# Substitutions in a minibinder against a bacterial enoyl-CoA hydratase-related protein

The target is a bacterial enoyl-CoA hydratase-related protein.

Target sequence: MSDVALVEVTNGVADVRLNRPHVMNAFNDDMFEVPVIAAIHGAAVGAGLQLALGADLRYATPTAKFAVGEINWGLIPDMGGTQLLPPLIGLDHARDLIYSGRTITGAVAAQLGLVTALFEDPLSAARDWARMVASRNPHAIRDAKALTALTQPVSAEGLLAERKAMRQTMGSENQIEAVRANLEGRGPRFTQ

Starting binder sequence: GPRPYYTIEVSISPVGGDPDDPDIEILGPFRDPLPRVEEVAERLRERLAELSDEITFTVRVVLN

Folding the sequences together gives this model.
């Protein structure tokens, strides 16, 4: 029995396979018709933030830490962050967080629209939310999720472009320098 | 009375982060039989395993 993955790694065929299954946010997948809620107590940073963006809504503590931190390592978000964040908080705020890599609190995230609501115990609140949703017409809930998704479609073209950009950035001279500078606690020296 | 349902709870922490303070993602409610819900949970484990250099995670099916 041949290993299909080994056969497909050598050319652009491998790129097509990697762009779809490996970069898609696990929680923002068309096959999940059920609601998804994220409860964030301490931090949602980098991959953690991008996974939380795949949920339908986010509950957090006021003091939780949020960052699109990939730029601190010379990278971009590559799990849909460039596509999912702007519809939630607006293009300008999304660019601010992506370009700066700065950390904000759950309270600020709620003001921007990144966090749906604040709780001292967001996990308990999320479980209460799930219980309430469970009492509703499940077909209507599934329909509402599908219909609301039509207003902010995640572009397959955008996700592929994000993946391609990340592949070109990862391992570049400037990306390696960003990592070294970060680990050494110094300013980076980039080329043009 | 209320009918039982399943949720899938996913605990996520960054590698090198505080393991005592994970983020939780909750999927559901599921009214499907347990084997169908376990299939969804297994697909989630497979997808999250691709991120094992960046996160640690658990996936569990919860009866409610």
């Amino acid at each position: 029995m041949s290993d299909v993955a080994l056969v497909e790694v050598t050319n652009g065929v491998a790129d097509v396979r990697l762009n779809r299954p490996h970069v898609m946010n696990a929680f923002n997948d068309d096959m999940f018709e059920v609601p998804v809620i994220a409860a964030i107590h301490g931090a949602a940073v980098g991959a953690g933030l991008q996974l939380a963006l795949g949920a339908d809504l986010r509950y957090a503590t006021p003091t939780a830490k949020f960052a699109v931190g990939e730029i601190n390592w010379g990278l971009i978000p590559d799990m849909g962050g460039t596509q999912l964040l702007p519809p939630l908080i607006g293009l300008d705020h999304a660019r601010d967080l992506i370009y700066s890599g700065r950390t904000i609190t759950g309270a600020v995230a709620a003001q921007l629209g990144l966090v749906t609501a604040l709780f001292e115990d967001p996990l308990s609140a999320a479980r209460d939310w799930a219980r309430m949703v469970a009492s509703r017409n499940p077909h209507a809930i599934r329909d509402a999720k599908a219909l609301t998704a039509l207003t902010q479609p995640v572009s397959a073209e955008g996700l592929l472009a994000e993946r391609k950009a990340m592949r070109q950035t990862m391992g570049s001279e400037n990306q390696i320098e960003a990592v070294r500078a970060n680990l050494e606690g110094r300013g980076p020296r980039f080329t043009q | 009375g209320p009918r039982p349902y399943y949720t899938i709870e996913v605990s996520i922490s960054p590698v090198g982060g505080d393991p005592d303070d994970p983020d939780i993602e909750i999927l559901g409610p599921f009214r499907d039989p347990l084997p169908r819900v376990e299939e969804v949970a297994e697909r989630l484990r497979e997808r999250l395993a691709e991120l094992s250099d960046e996160i640690t995670f658990t996936v569990r099916v919860v009866l409610n």

All structures and outcomes described here were computed, and none rests on a binding measurement.

(1) E50D shortened the binder's helical Glu50, which lay against target His22 and hydrogen-bonded to it. The substitution was predicted to be harmless, and the starting design remained the baseline. Asp50 touched target Arg20 and bonded to the His22 backbone, probably a fair exchange.

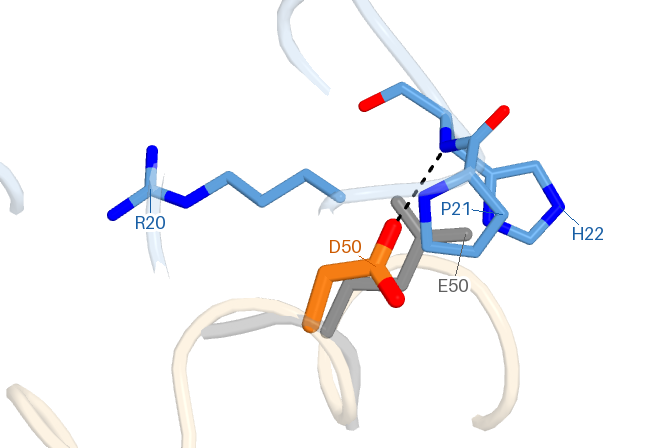
E50D beside target Arg20, Pro21 and His22, with the old side chain in gray, the new in orange and target residues in blue. Each close-up shows one of several predicted models, with close polar atoms joined by dashes; the description keeps to bonds found in a majority of the models.

(2) I26Y+L27W altered the binder's second strand, where Ile26 paired its backbone with target Ile37 and touched Ala126 and Arg127, while Leu27 met target Phe27, Phe32 and Val36. The variant came out far behind in the prediction. It could not be placed reliably, perhaps because the rings crowded the paired strands.

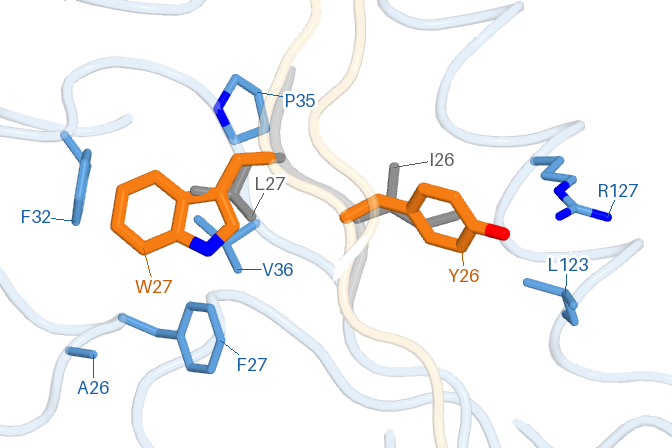
I26Y+L27W laid onto the baseline pose, near target Phe27, Phe32, Val36 and Arg127.

(3) V10W+I12Y enlarged first-strand residues that both touched target Phe27, with Ile12 also reaching target Leu51. Predicted binding was much weaker. Both rings met target Leu51, and Tyr12 bonded to the target's Gly48 backbone, but binder positions 10, 12, 25 and 27 all lost Phe27. The added bulk seemed to disrupt packing around that ring.

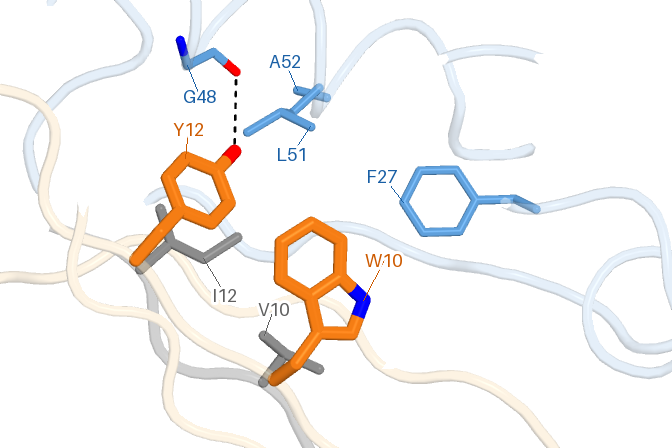
V10W+I12Y among target Phe27, Gly48, Leu51 and Ala52.

(4) I26W+R47L replaced the strand-pairing Ile26 together with helical Arg47, which formed a salt bridge to target Asp29, bonded to the Met24 backbone and touched Ala26. The pair was predicted to be very harmful. No dependable binding arrangement emerged. A large ring at position 26 was again a suspect, although its effect was not isolated.

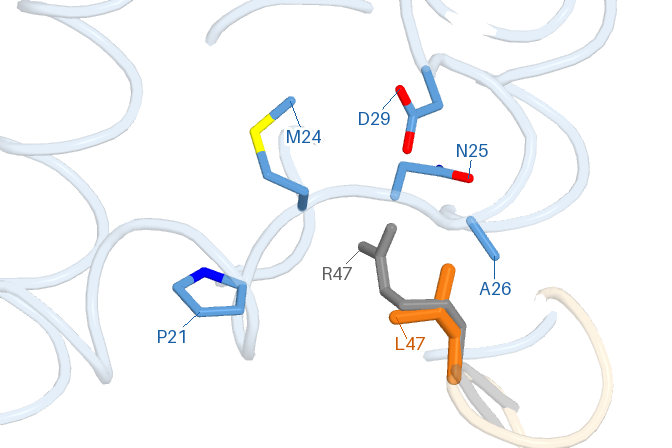
R47L laid onto the baseline pose, near target Met24, Ala26 and Asp29.

(5) L44F put a ring on the binder's helix, where leucine had rested against target Phe27 and Phe32. This variant fell behind in the prediction. Phe44 kept those partners and added target Ala26, but binder Arg47 and Glu50 lost their hydrogen bonds to target Met24 and His22. The ring may have nudged the helix out of position.

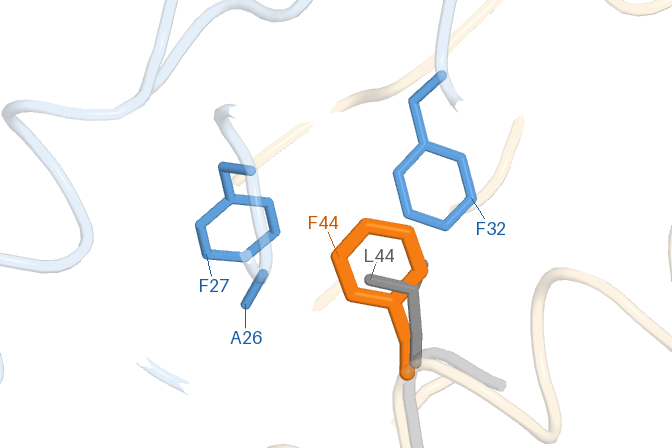
L44F beside target Ala26, Phe27 and Phe32.

(6) E9Q+L27I+L48Y changed Glu9, salt-bridged to target Arg127; Leu27, nestled against target Phe27, Phe32 and Val36; and Leu48, which touched target Leu51. Predicted binding was far weaker. The binder's placement was too uncertain to distinguish among lost charge, altered branching and added bulk as causes.

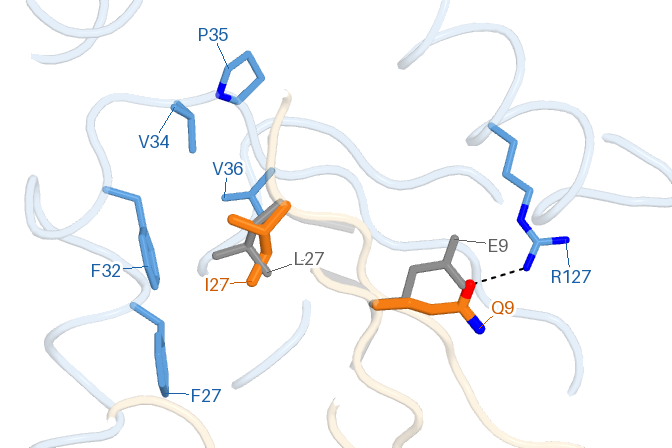
E9Q and L27I near target Phe27, Phe32, Val36 and Arg127.

(7) Y5V trimmed a first-strand tyrosine that touched target Ala134. It came out far ahead in the prediction and became the baseline. Val5 still met Ala134, but binder Asp23 now paired its backbone with target His41 and Gly42. The second strand had slipped by one residue, so that binder Glu25 and Leu27 paired with target Ala39 and Ile37. This new register probably explained the gain, though the contacts did not show why valine prompted it.

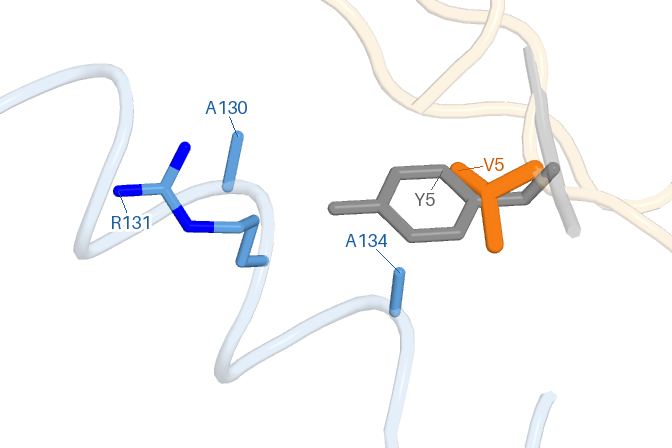
Y5V beside target Ala130, Arg131 and Ala134.

(8) R47V removed the binder arginine that engaged target Met24, Ala26 and Asp29. The prediction was essentially unchanged, and the baseline stood. Val47 only grazed the target, while binder Leu51 gained target Arg20 and Val23. Either that packing compensated or the arginine had contributed little.

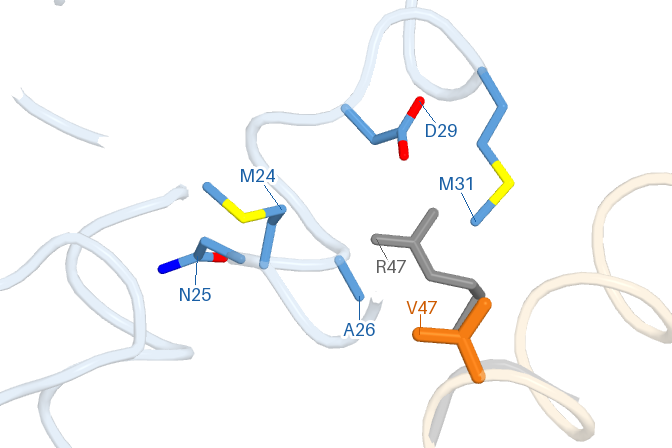
R47V near target Met24, Ala26, Asp29 and Met31.

(9) D23E+I24L modified the start of the second strand. Asp23 paired with target His41 and Gly42 and bonded to the Ala43 backbone, while Ile24 touched target Ile40, Ala44 and Gly48. Together the substitutions were predicted to be harmful. The pairing survived, but Glu23 lost Ala43 and Leu24 lost Ala44, suggesting that side-chain length or branching mattered here.

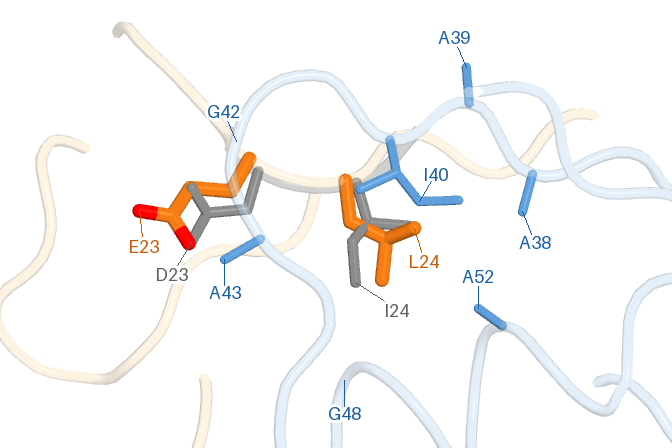
D23E+I24L among target Ile40, Gly42, Ala43 and Gly48.

(10) L27W+E50W replaced Leu27, now paired with target Ile37 and touching Ala126 and Arg127, and Glu50, which contacted target Arg20. Predicted binding was much weaker. Trp50 stayed on Arg20, but the binder shifted: Trp27 met target Phe32, Val34 and Val36, and binder Asp23 lost its pairing with target His41. This resembled the starting register, possibly because tryptophan did not fit against the target helix.

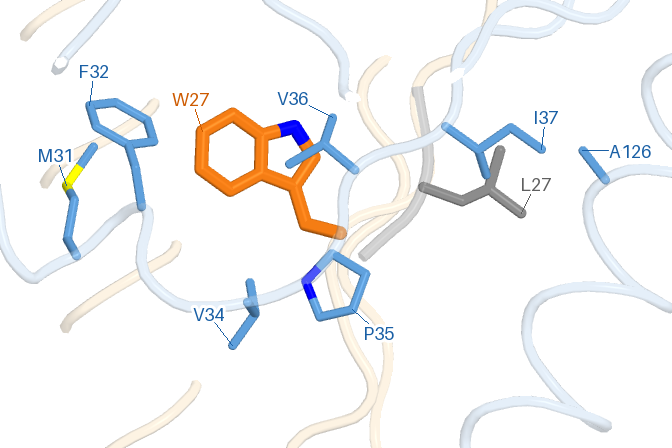
L27W near target Phe32, Val34, Val36, Ile37 and Ala126.

(11) E25T+G28F+P29I rewrote much of the second strand. Glu25 paired with target Ala39 and touched Leu123, Gly28 merely brushed target Val34 and Pro35, and Pro29 lay on target Ala130. The combination was predicted to be helpful and was carried forward. Thr25 kept the same partners, Phe28 covered target Phe27, Val34 and Val36, and Ile29 paired with target Pro35 while touching Trp129, Ala130 and Ala134. Fuller hydrophobic packing and a backbone NH, which proline lacks, were plausible contributors, though neither was tested alone.

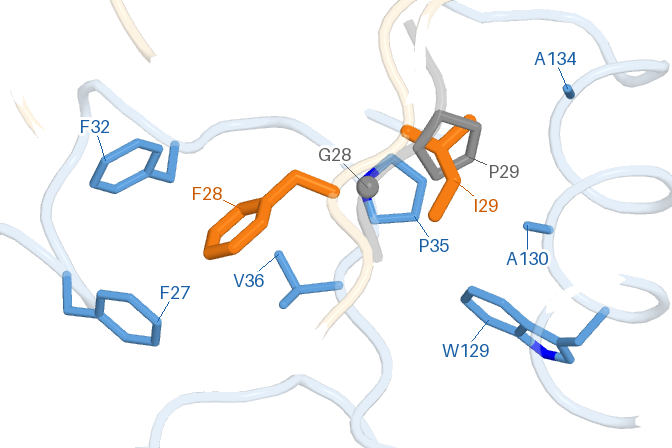
G28F and P29I among target Phe27, Pro35, Val36, Trp129, Ala130 and Ala134.

(12) E54L replaced a loop glutamate that formed salt bridges with target Arg17 and Arg20 and touched Ala47. It was predicted to be harmless, and the baseline kept glutamate. Leu54 retained only Ala47, so the salt bridges appeared dispensable, as solvent-exposed ones often are.

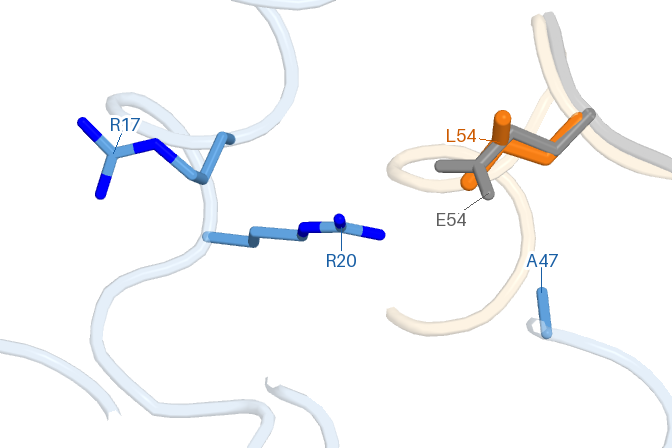
E54L beside target Arg17, Arg20 and Ala47.

(13) V5Y+I29V restored tyrosine where Val5 touched target Ala134 and shortened Ile29, which met target Pro35, Trp129, Ala130 and Ala134. The variant came out ahead in the prediction and became the baseline. Tyr5 added target Arg131, while Val29 gave up Trp129 but kept its backbone pairing. Although the credit could not be divided, tyrosine was evidently acceptable here, perhaps because the redesigned strand now held the register.

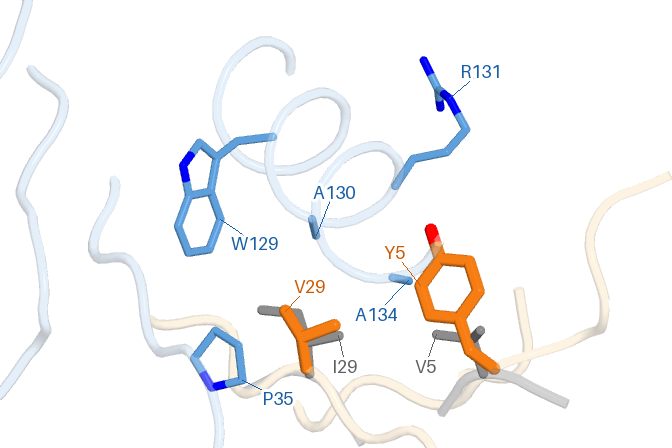
V5Y+I29V near target Pro35, Trp129, Ala130, Arg131 and Ala134.

(14) T25F+L48N+I55N changed Thr25, which paired with target Ala39 and touched Leu123; Leu48, which rested on target Leu51; and Ile55, which skimmed target Ala47 and Leu51. Predicted binding was weaker. Phe25 kept threonine's partners and Asn55 remained marginal, but Asn48 made no lasting contact. Polar amides probably suited the hydrophobic surface around target Leu51 poorly.

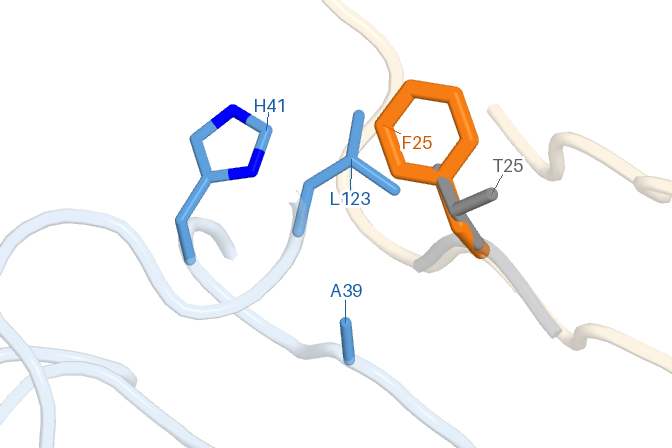
T25F beside target Ala39, His41 and Leu123.

(15) V40E+L48A altered the binder's helix, where Val40 lightly touched target Met31 and Leu48 met target Leu51. The pair was predicted to be harmful. Glu40 sat near the similarly charged target Asp30, and Ala48 no longer held contact with Leu51. Repulsion, lost packing or both could have been responsible.

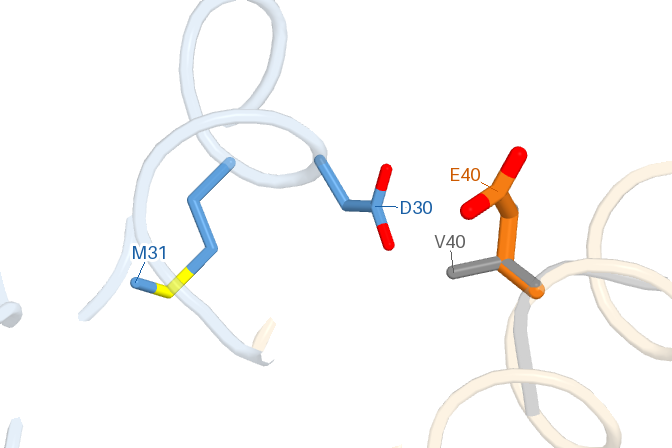
V40E beside target Asp30 and Met31.

(16) Y5M+E50D replaced Tyr5, which lay on target Arg131 and Ala134, and Glu50, which by now touched target Arg20 and Val23 and hydrogen-bonded to His22 and Val23. This variant came out behind in the prediction. Met5 kept only Ala134, and Asp50 scarcely reached Arg20 and His22. E50D had been neutral in the starting design, so either the longer side chain mattered more in this pose or the loss of tyrosine carried the cost.

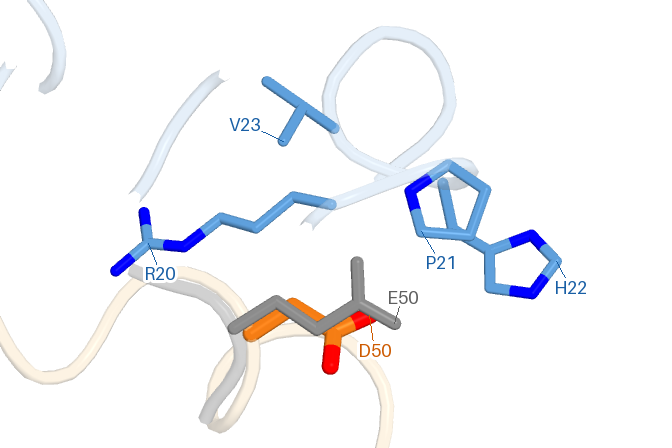
E50D beside target Arg20, Pro21, His22 and Val23.

The best design overall was variant 13, which carried E25T+G28F+P29V relative to the start. Its interface was modelled with confidence, and its predicted binding was far stronger than that of the starting design.

Final binder sequence: GPRPYYTIEVSISPVGGDPDDPDITILFVFRDPLPRVEEVAERLRERLAELSDEITFTVRVVLN

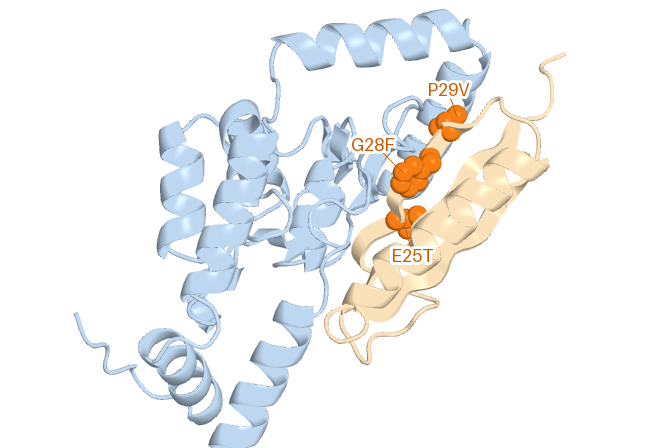
The final complex, with the target in pale blue, the binder in pale orange and side chains that differ from the start as orange spheres.

Taken together, the predictions favored a binder that extended the target's sheet, with binder positions 23, 25, 27 and 29 pairing with target His41 and Gly42, Ala39, Ile37 and Pro35, respectively. The preferred strand had short, polar Asp23 and Thr25, aliphatic Ile24, Ile26 and Leu27, an aromatic Phe28 over target Phe27, Val34 and Val36, and a β-branched residue rather than proline at 29. Alongside it, binder Tyr5 covered target Arg131 and Ala134, though valine also served.

On the binder's helix, the predictions favored Leu44 against target Phe27, Leu48 against target Leu51, and Glu50 reaching the target's Arg20–Val23 loop. The charges of binder Arg47 and Glu54 appeared optional. Large rings at binder positions 10, 12, 26, 27 and 44, any replacement of Leu48, and an acid near target Asp30 were disfavored, although of these only L44F was tested on its own.